Student: The target is a TRP-repeat-containing protein from Thermococcus: MEKEELAISIFKEAQKTLKDKKLDVAKEKFENIIRLTEDPHPWLYFEACFGLVKVYIEKEDYKSAMDSAFKALLHAPNQEVYLLGVERVRSILAIIKKSGRLSDLTDSFHKIEDKNEELYYFSKALNALARENYKEVYLTADKLKTDELKNILYSLLED

The starting minibinder is: MSKVTREIIKELKKFVEGFVEVLRNKSKITGDLSDKFLDKAAADAKRLVEAAKKDFIEADRAAQ

The two are predicted to dock like this:
Amino acid sequence: MEKEELAISIFKEAQKTLKDKKLDVAKEKFENIIRLTEDPHPWLYFEACFGLVKVYIEKEDYKSAMDSAFKALLHAPNQEVYLLGVERVRSILAIIKKSGRLSDLTDSFHKIEDKNEELYYFSKALNALARENYKEVYLTADKLKTDELKNILYSLLED
Amino acid sequence: MSKVTREIIKELKKFVEGFVEVLRNKSKITGDLSDKFLDKAAADAKRLVEAAKKDFIEADRAAQ
């Protein structure tokens, strides 16, 4: 209750500071929400991670944006929200590709393996794509069982 | 539904809709995201808000 009320109060302030383009202040506030909510409130945690994604997109820090997006997916409160988070990741990657910045994703996403095997392989495929190792992207995509993740990779390989 | 739960849902809705606005603003700069893509993002945002409302309503009932 008190942590939830504090977390939502900080969330309101973070949104305001983000709207006002005070990106470093917004970042700190979303990080505070994440610390307050990891165990007791997965919804606010999930959305605060995407709050960081918004900050990093505005900063054009696409590596950090994707790191924050993966953190959100690892803590999605259920499968439906997870898949909606995957669609957000599709949108973020579309921005990165259209910006010509996929190479920024080299060496990202290092600590997923023990937490979610599918996201681990997806992250390895993105690293391979960032290095233009297209054969490795296809081989790694074949290991995925989630069609939504596979389809993101195939869409990124298309012109 | 409790006052805290209503406030959480209200703020989540604003935030989720704001994510679509970030995509729209980046689309204007890059010139590359289609209207169809943005419409899907808006529809997904609506689904996410409805999923949150369902979970919070069920959590309120379980706590009572």

Tutor: The structures and binding outcomes here are all computed predictions, with no measurements behind them.

Student: The first trial is p.Lys26Glu. Binder Lys26 touches target Ile57 and Ile95, hydrogen-bonding to the Ile57 backbone. I only have budget for predicted improvements. Does it qualify?

Tutor: It doesn't; predicted binding goes down, and no reliable pose emerges. The site may prefer a positive charge. The starting design remains the template, our best so far.

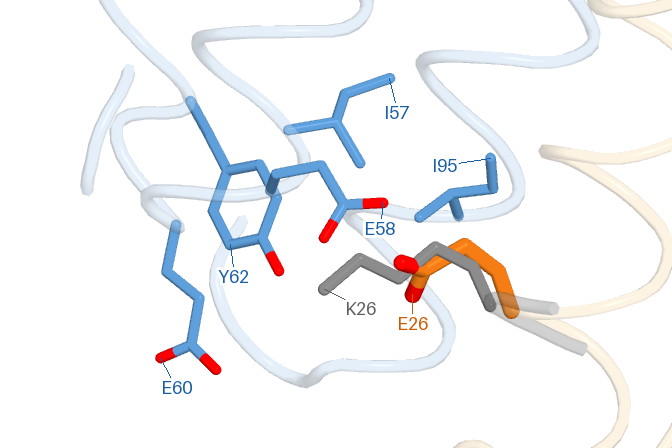
The p.Lys26Glu swap, old side chain gray and new orange, with target Ile57, Glu58, Glu60 and Ile95 in blue. Only one of the repeated predictions is pictured each time, with dashes for its possible hydrogen bonds; the text goes by what most predictions agree on, which may be fewer bonds.

Student: Binder Ile8 rests against the target's own Ile8. Would you estimate that p.Ile8Glu strengthens, weakens or preserves binding?

Tutor: Weakens it greatly, by this estimate. The pose is uncertain, but a charge probably sits badly against that hydrophobic side chain.

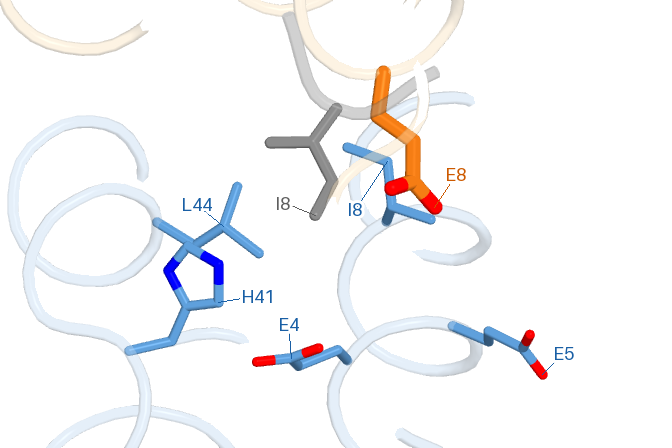
The p.Ile8Glu variant laid onto the template's pose, near target Glu4, Glu5, Ile8 and Leu44.

Student: Binder Val22 contacts target Lys54 and Ile57. Would dropping p.Val22His from the panel mean missing a better binder?

Tutor: No, drop it; predicted binding declines steeply. The variant can't be placed reliably, though histidine may be too polar for Ile57 and the hydrocarbon stem of Lys54.

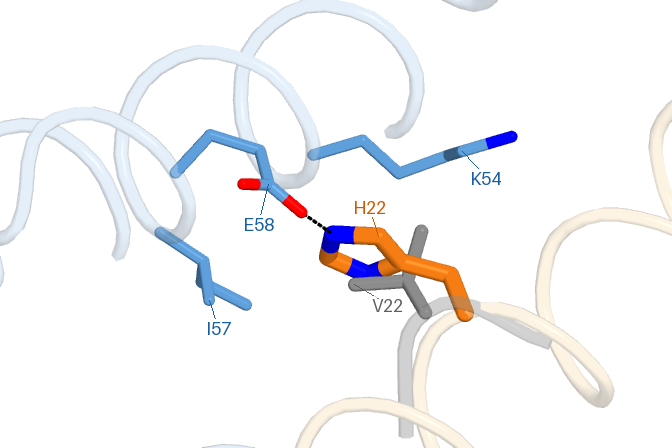
The p.Val22His swap beside target Lys54, Ile57 and Glu58.

Student: Binder Leu23 touches target Ser91 and Ile95, while binder Lys40 forms a salt bridge with target Glu87. Does p.Leu23Gln + p.Lys40Glu qualify for my budget?

Tutor: It doesn't; modelled binding falls sharply, with no dependable pose. Lost hydrophobic packing or repulsion from Glu87 could be responsible, but the pair doesn't separate them.

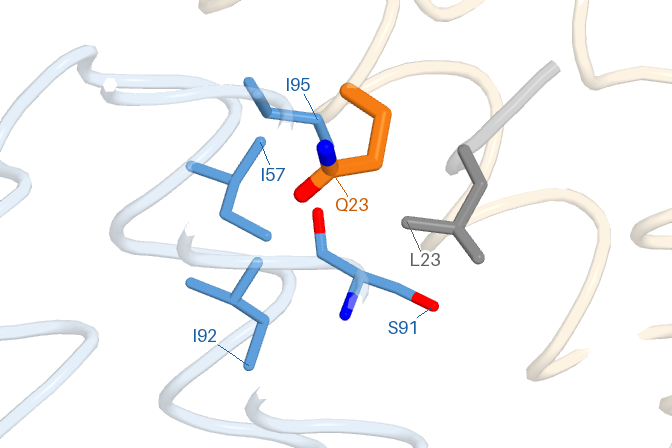
The p.Leu23Gln swap laid onto the template's pose, near target Ser91, Ile92 and Ile95.

Student: Ala51, in the binder's second helix, touches target Trp43. What is your estimate for p.Ala51Leu?

Tutor: It strengthens binding, by this estimate. Leucine keeps Trp43 and reaches target Glu80 and Val81, probably filling space that alanine leaves empty. Although binder Asp55 loses its hydrogen bond to target Asn78, this becomes the template.

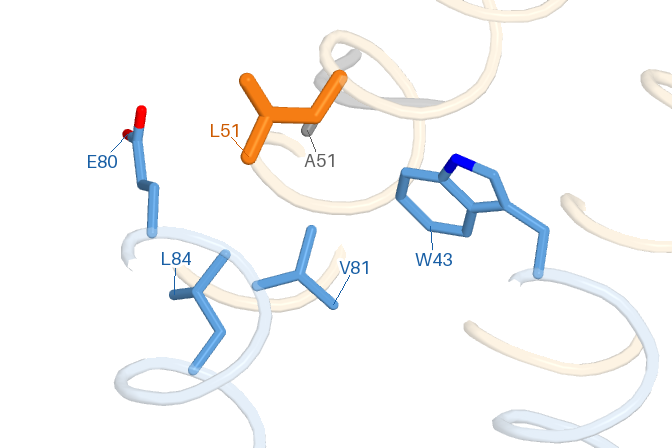
The p.Ala51Leu swap among target Trp43, Glu80, Val81 and Leu84.

Student: Binder Phe56 also lies against target Trp43. Would I miss a better binder by skipping p.Phe56Val?

Tutor: No; predicted binding is far weaker. Valine leaves Trp43 and only grazes target His41. Elsewhere, some contacts form and others break, including the salt bridge to target Glu87. The loss of aromatic packing is the likely cost.

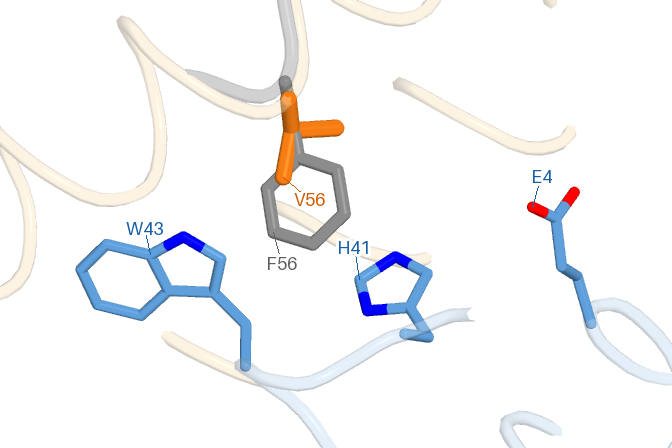
The p.Phe56Val swap near target Glu4, His41 and Trp43.

Student: Leu33, in the binder's loop, just brushes target Ala94. Does p.Leu33Phe earn a place in the budget?

Tutor: It doesn't; predicted binding is essentially flat, so the template stands. The ring settles against target Ala94 and Ile95, but the extra contact brings no clear benefit.

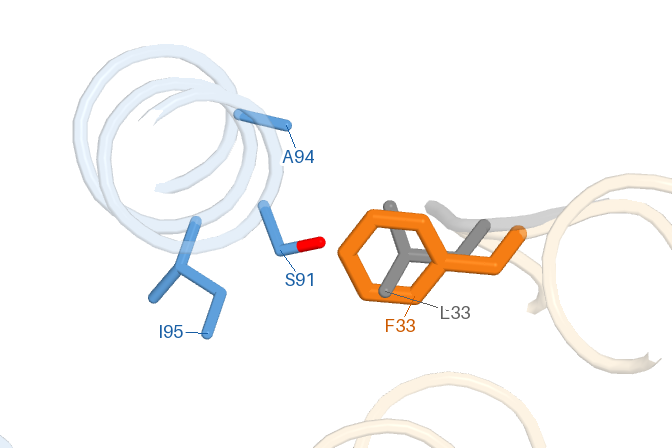
The p.Leu33Phe swap beside target Ser91, Ala94 and Ile95.

Student: In this template, binder Leu23 touches target Ser91. Does p.Leu23Arg strengthen, weaken or preserve binding?

Tutor: Weakens it severely, by this prediction, leaving no trustworthy pose. A long, charged side chain may fit poorly against this target helix.

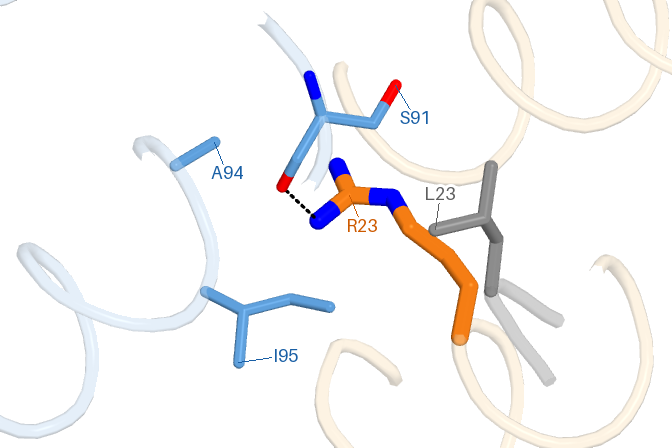
The p.Leu23Arg swap near target Ser91, Ala94 and Ile95.

Student: Binder Lys14 grazes target Gln15, and binder Asp44 touches target Leu84, close to the similarly charged Glu87. Would dropping p.Lys14Asn + p.Asp44Glu cost me a better binder?

Tutor: No, drop it; computed binding declines greatly, and the pose is unresolved. The longer acid might approach Glu87 more closely, but either swap could be responsible.

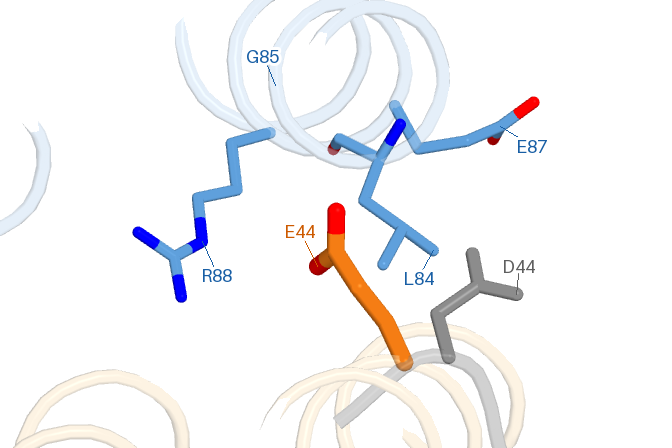
The p.Asp44Glu swap near target Leu84, Glu87 and Arg88.

Student: Binder Leu51 contacts target Trp43, Glu80 and Val81. Does p.Leu51Phe qualify as an improvement?

Tutor: It doesn't; predicted binding drops steeply, without a convincing pose. The space that suits leucine is probably too tight for a rigid ring.

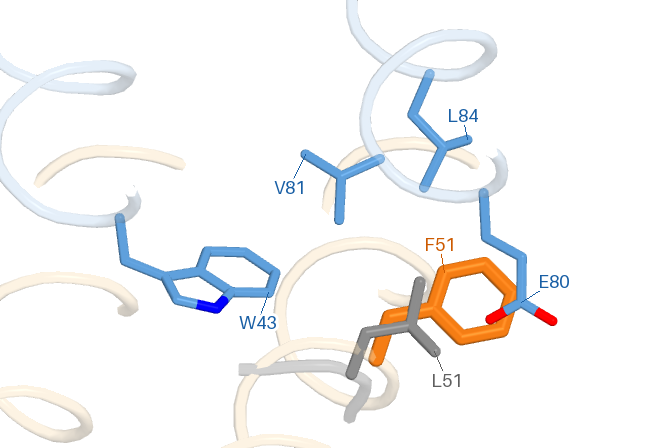
The p.Leu51Phe swap among target Trp43, Glu80, Val81 and Leu84.

Student: Binder Lys26 lies along target Ile57 and Ile95. What is your best estimate for p.Lys26Ile?

Tutor: Much weaker binding, by this estimate. Isoleucine keeps Ile95 but loses Ile57, despite added packing elsewhere on target Phe11 and Glu87. Lysine's reach, its charge or both may matter.

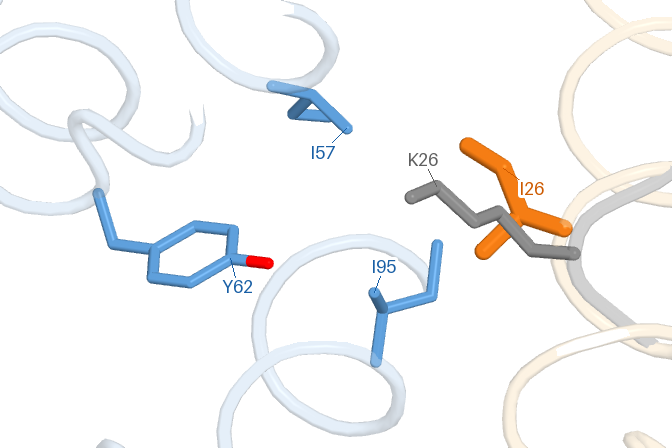
The p.Lys26Ile swap near target Ile57, Tyr62 and Ile95.

Student: Binder Leu12 touches target Leu44 and Glu47; binder Leu48 touches target Trp43, Val81 and Leu84. Would omitting p.Leu12Tyr + p.Leu48Phe mean missing a better binder?

Tutor: No; modelled binding declines. Tyr12 meets Trp43 and hydrogen-bonds to Glu47 but leaves Leu44. Phe48 trades Trp43 for target Phe46 and Arg88, and binder Lys40 loses its salt bridge. The rings may crowd the interface, though neither is tested alone.

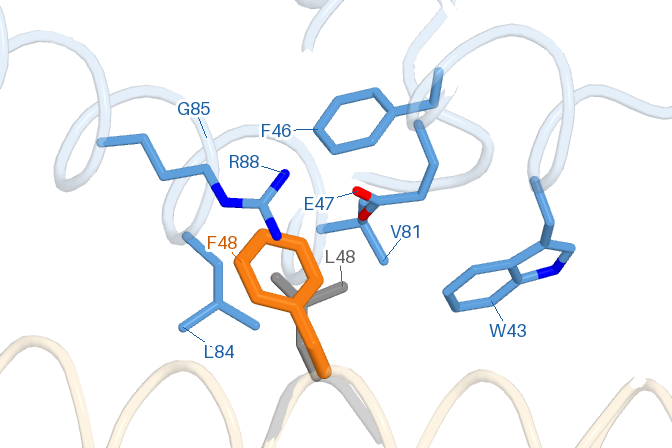
The p.Leu48Phe swap among target Trp43, Phe46, Val81, Leu84 and Arg88.

Student: Binder Glu11 contacts target Ile8 and Lys12, and binder Lys26 still meets target Ile57 and Ile95. Does p.Glu11Gln + p.Lys26Leu make my budget?

Tutor: It doesn't; predicted binding goes down. Gln11 adds target Phe11 and hydrogen bonds to target Gln15, and Leu26 keeps both isoleucines. Binder Phe15 loses a backbone hydrogen bond to target Lys54. Removing the positive charge at 26 would fit the earlier results, but this trial doesn't isolate it.

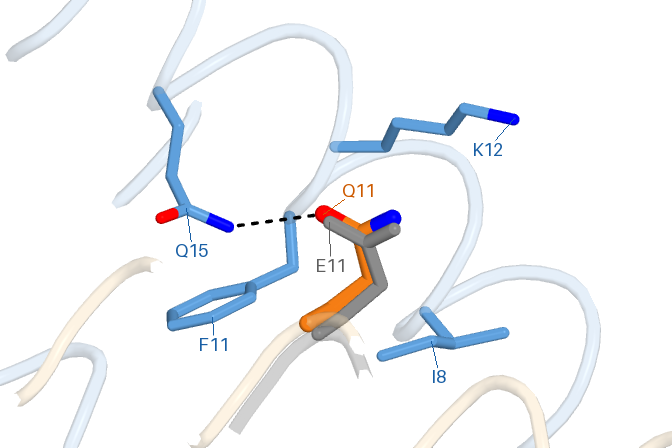
The p.Glu11Gln swap beside target Ile8, Phe11, Lys12 and Gln15.

Student: Asp32, in the binder's loop, touches target Lys98. Should I expect p.Asp32Ala to strengthen, weaken or preserve binding?

Tutor: Strengthen, by this estimate, and it joins Leu51 in the template. Alanine keeps Lys98 and adds target Ala94 and Ile95, a nonpolar patch that probably suits a methyl group better than a carboxylate. Elsewhere, binder Glu11 gains target Phe11 and Gln15, and binder Phe19 reaches target Val53.

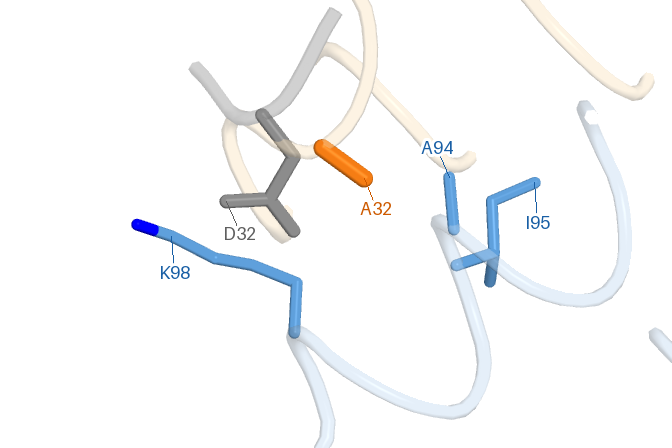
The p.Asp32Ala swap beside target Ala94, Ile95 and Lys98.

Student: Binder Glu7 touches target Ile8 and forms a salt bridge with target Lys12. If I drop p.Glu7Asp, do I miss a better binder?

Tutor: No, it is predicted to bind about the same, so Glu7 stays. The shorter aspartate loses the bridge and only skims Ile8, suggesting that those contacts contribute little.

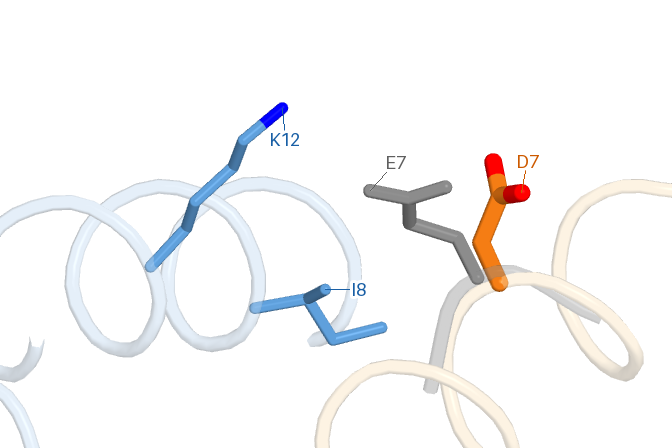
The p.Glu7Asp swap near target Ile8 and Lys12.

Student: Val16, in the binder's first helix, scarcely reaches target Glu47 and Arg88. Does p.Val16Asn qualify for the budget?

Tutor: It qualifies; predicted binding goes up, and the template takes it. Asparagine hydrogen-bonds to both residues, and an amide that can donate and accept likely suits these opposite charges. Binder Leu48 gains target Phe46, while binder Phe19 and Thr30 lose target Ile92 and Lys98, respectively.

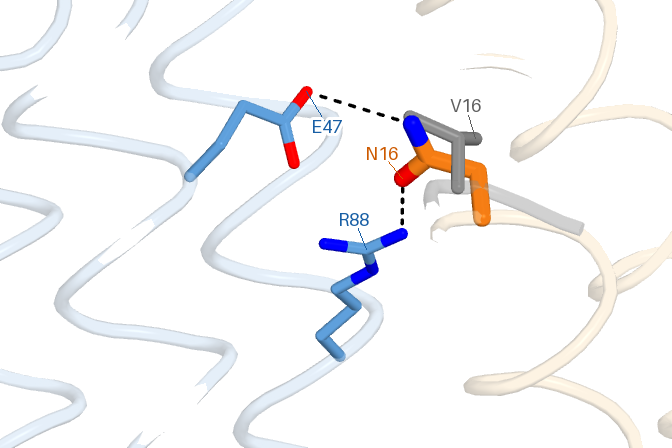
The p.Val16Asn swap with target Glu47 and Arg88.

Student: Binder Lys40 has its salt bridge to target Glu87. How do you estimate p.Lys40Arg affects binding?

Tutor: Roughly preserves it, by this estimate, and Lys40 stays. Arginine makes no lasting target contact, so this bridge also seems dispensable.

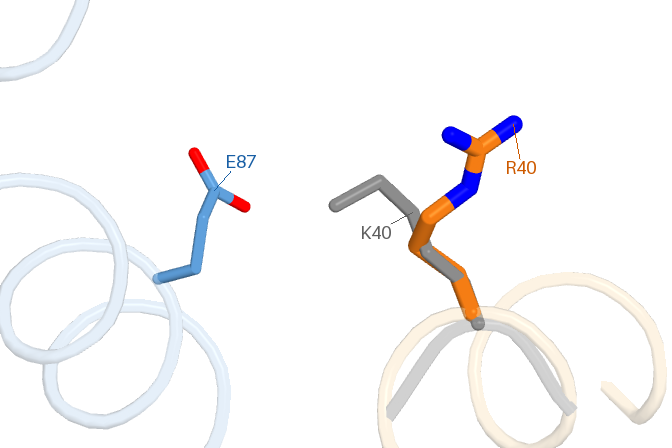
The p.Lys40Arg swap with target Glu87.

Student: Binder Ile8 meets target Ile8, and binder Val22 meets target Lys54 and Ile57. Would dropping p.Ile8Ala + p.Val22Phe mean missing a better binder?

Tutor: Yes, keep it; it is predicted to bind better and becomes the template. Ala8 retains its contact, while Phe22 keeps valine's partners and adds target Glu58. Binder Lys26 trades Ile57 for a salt bridge with Glu58. Binder Phe15 loses its backbone hydrogen bond to Lys54, and binder Phe19 loses target Val53. The broad nonpolar ring may cover this surface better, but neither swap can take the credit alone.

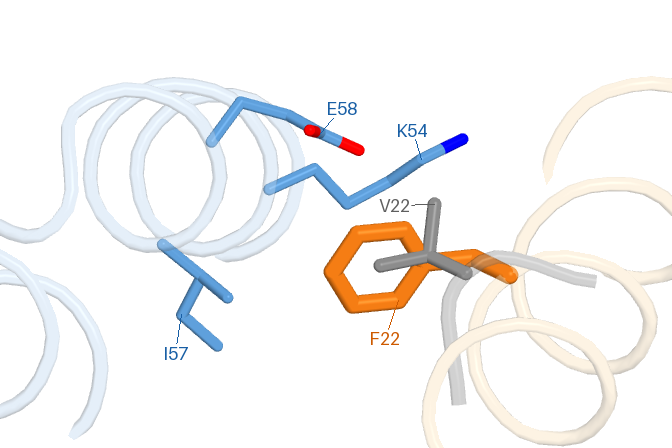
The p.Val22Phe swap beside target Lys54, Ile57 and Glu58.

Student: Which design ranks best overall?

Tutor: The one carrying p.Ile8Ala + p.Val16Asn + p.Val22Phe + p.Asp32Ala + p.Ala51Leu. It has a confidently modelled interface and is predicted to bind far better than the start.

Its sequence is: MSKVTREAIKELKKFNEGFVEFLRNKSKITGALSDKFLDKAAADAKRLVELAKKDFIEADRAAQ

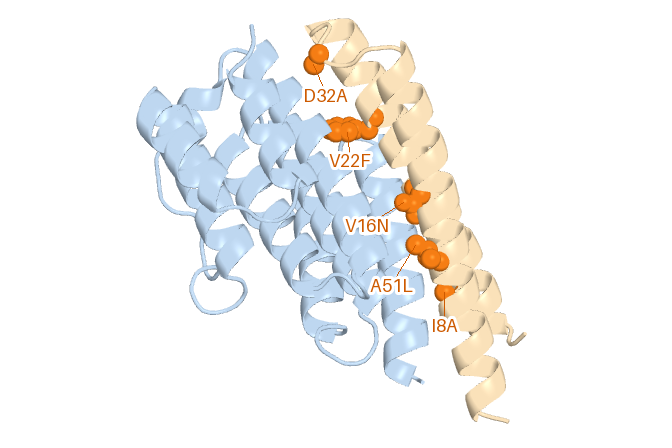
The whole final complex, target pale blue and binder pale orange, with side chains that differ from the start as orange spheres.

Student: So what does this target want from a binder?

Tutor: The predictions favor fitted nonpolar packing with a few well-placed polar groups. On the binder's first helix, Phe15 and Phe19 sit against target Phe50 and Lys54, with Phe15 also reaching target Phe11 and Phe30, though no trial varies either. That helix does best with an amide at 16 between target Glu47 and Arg88, leucine at 23 and lysine at 26. Alanine at 8 and phenylalanine at 22 are favored as a pair.

In the binder's loop, a small nonpolar residue at 32 suits target Ala94 and Ile95. The second helix gathers around target Trp43, using binder Leu48, a hydrogen bond from Asp55, a medium-sized leucine at 51 and an aromatic ring at 56.

The predictions disfavor an acid at binder position 8, histidine at 22, arginine at 23, phenylalanine at 51, valine at 56 and every replacement tried for Lys26. The salt bridges from binder positions 7 and 40 appear to matter little, and added contacts alone don't guarantee better predicted binding.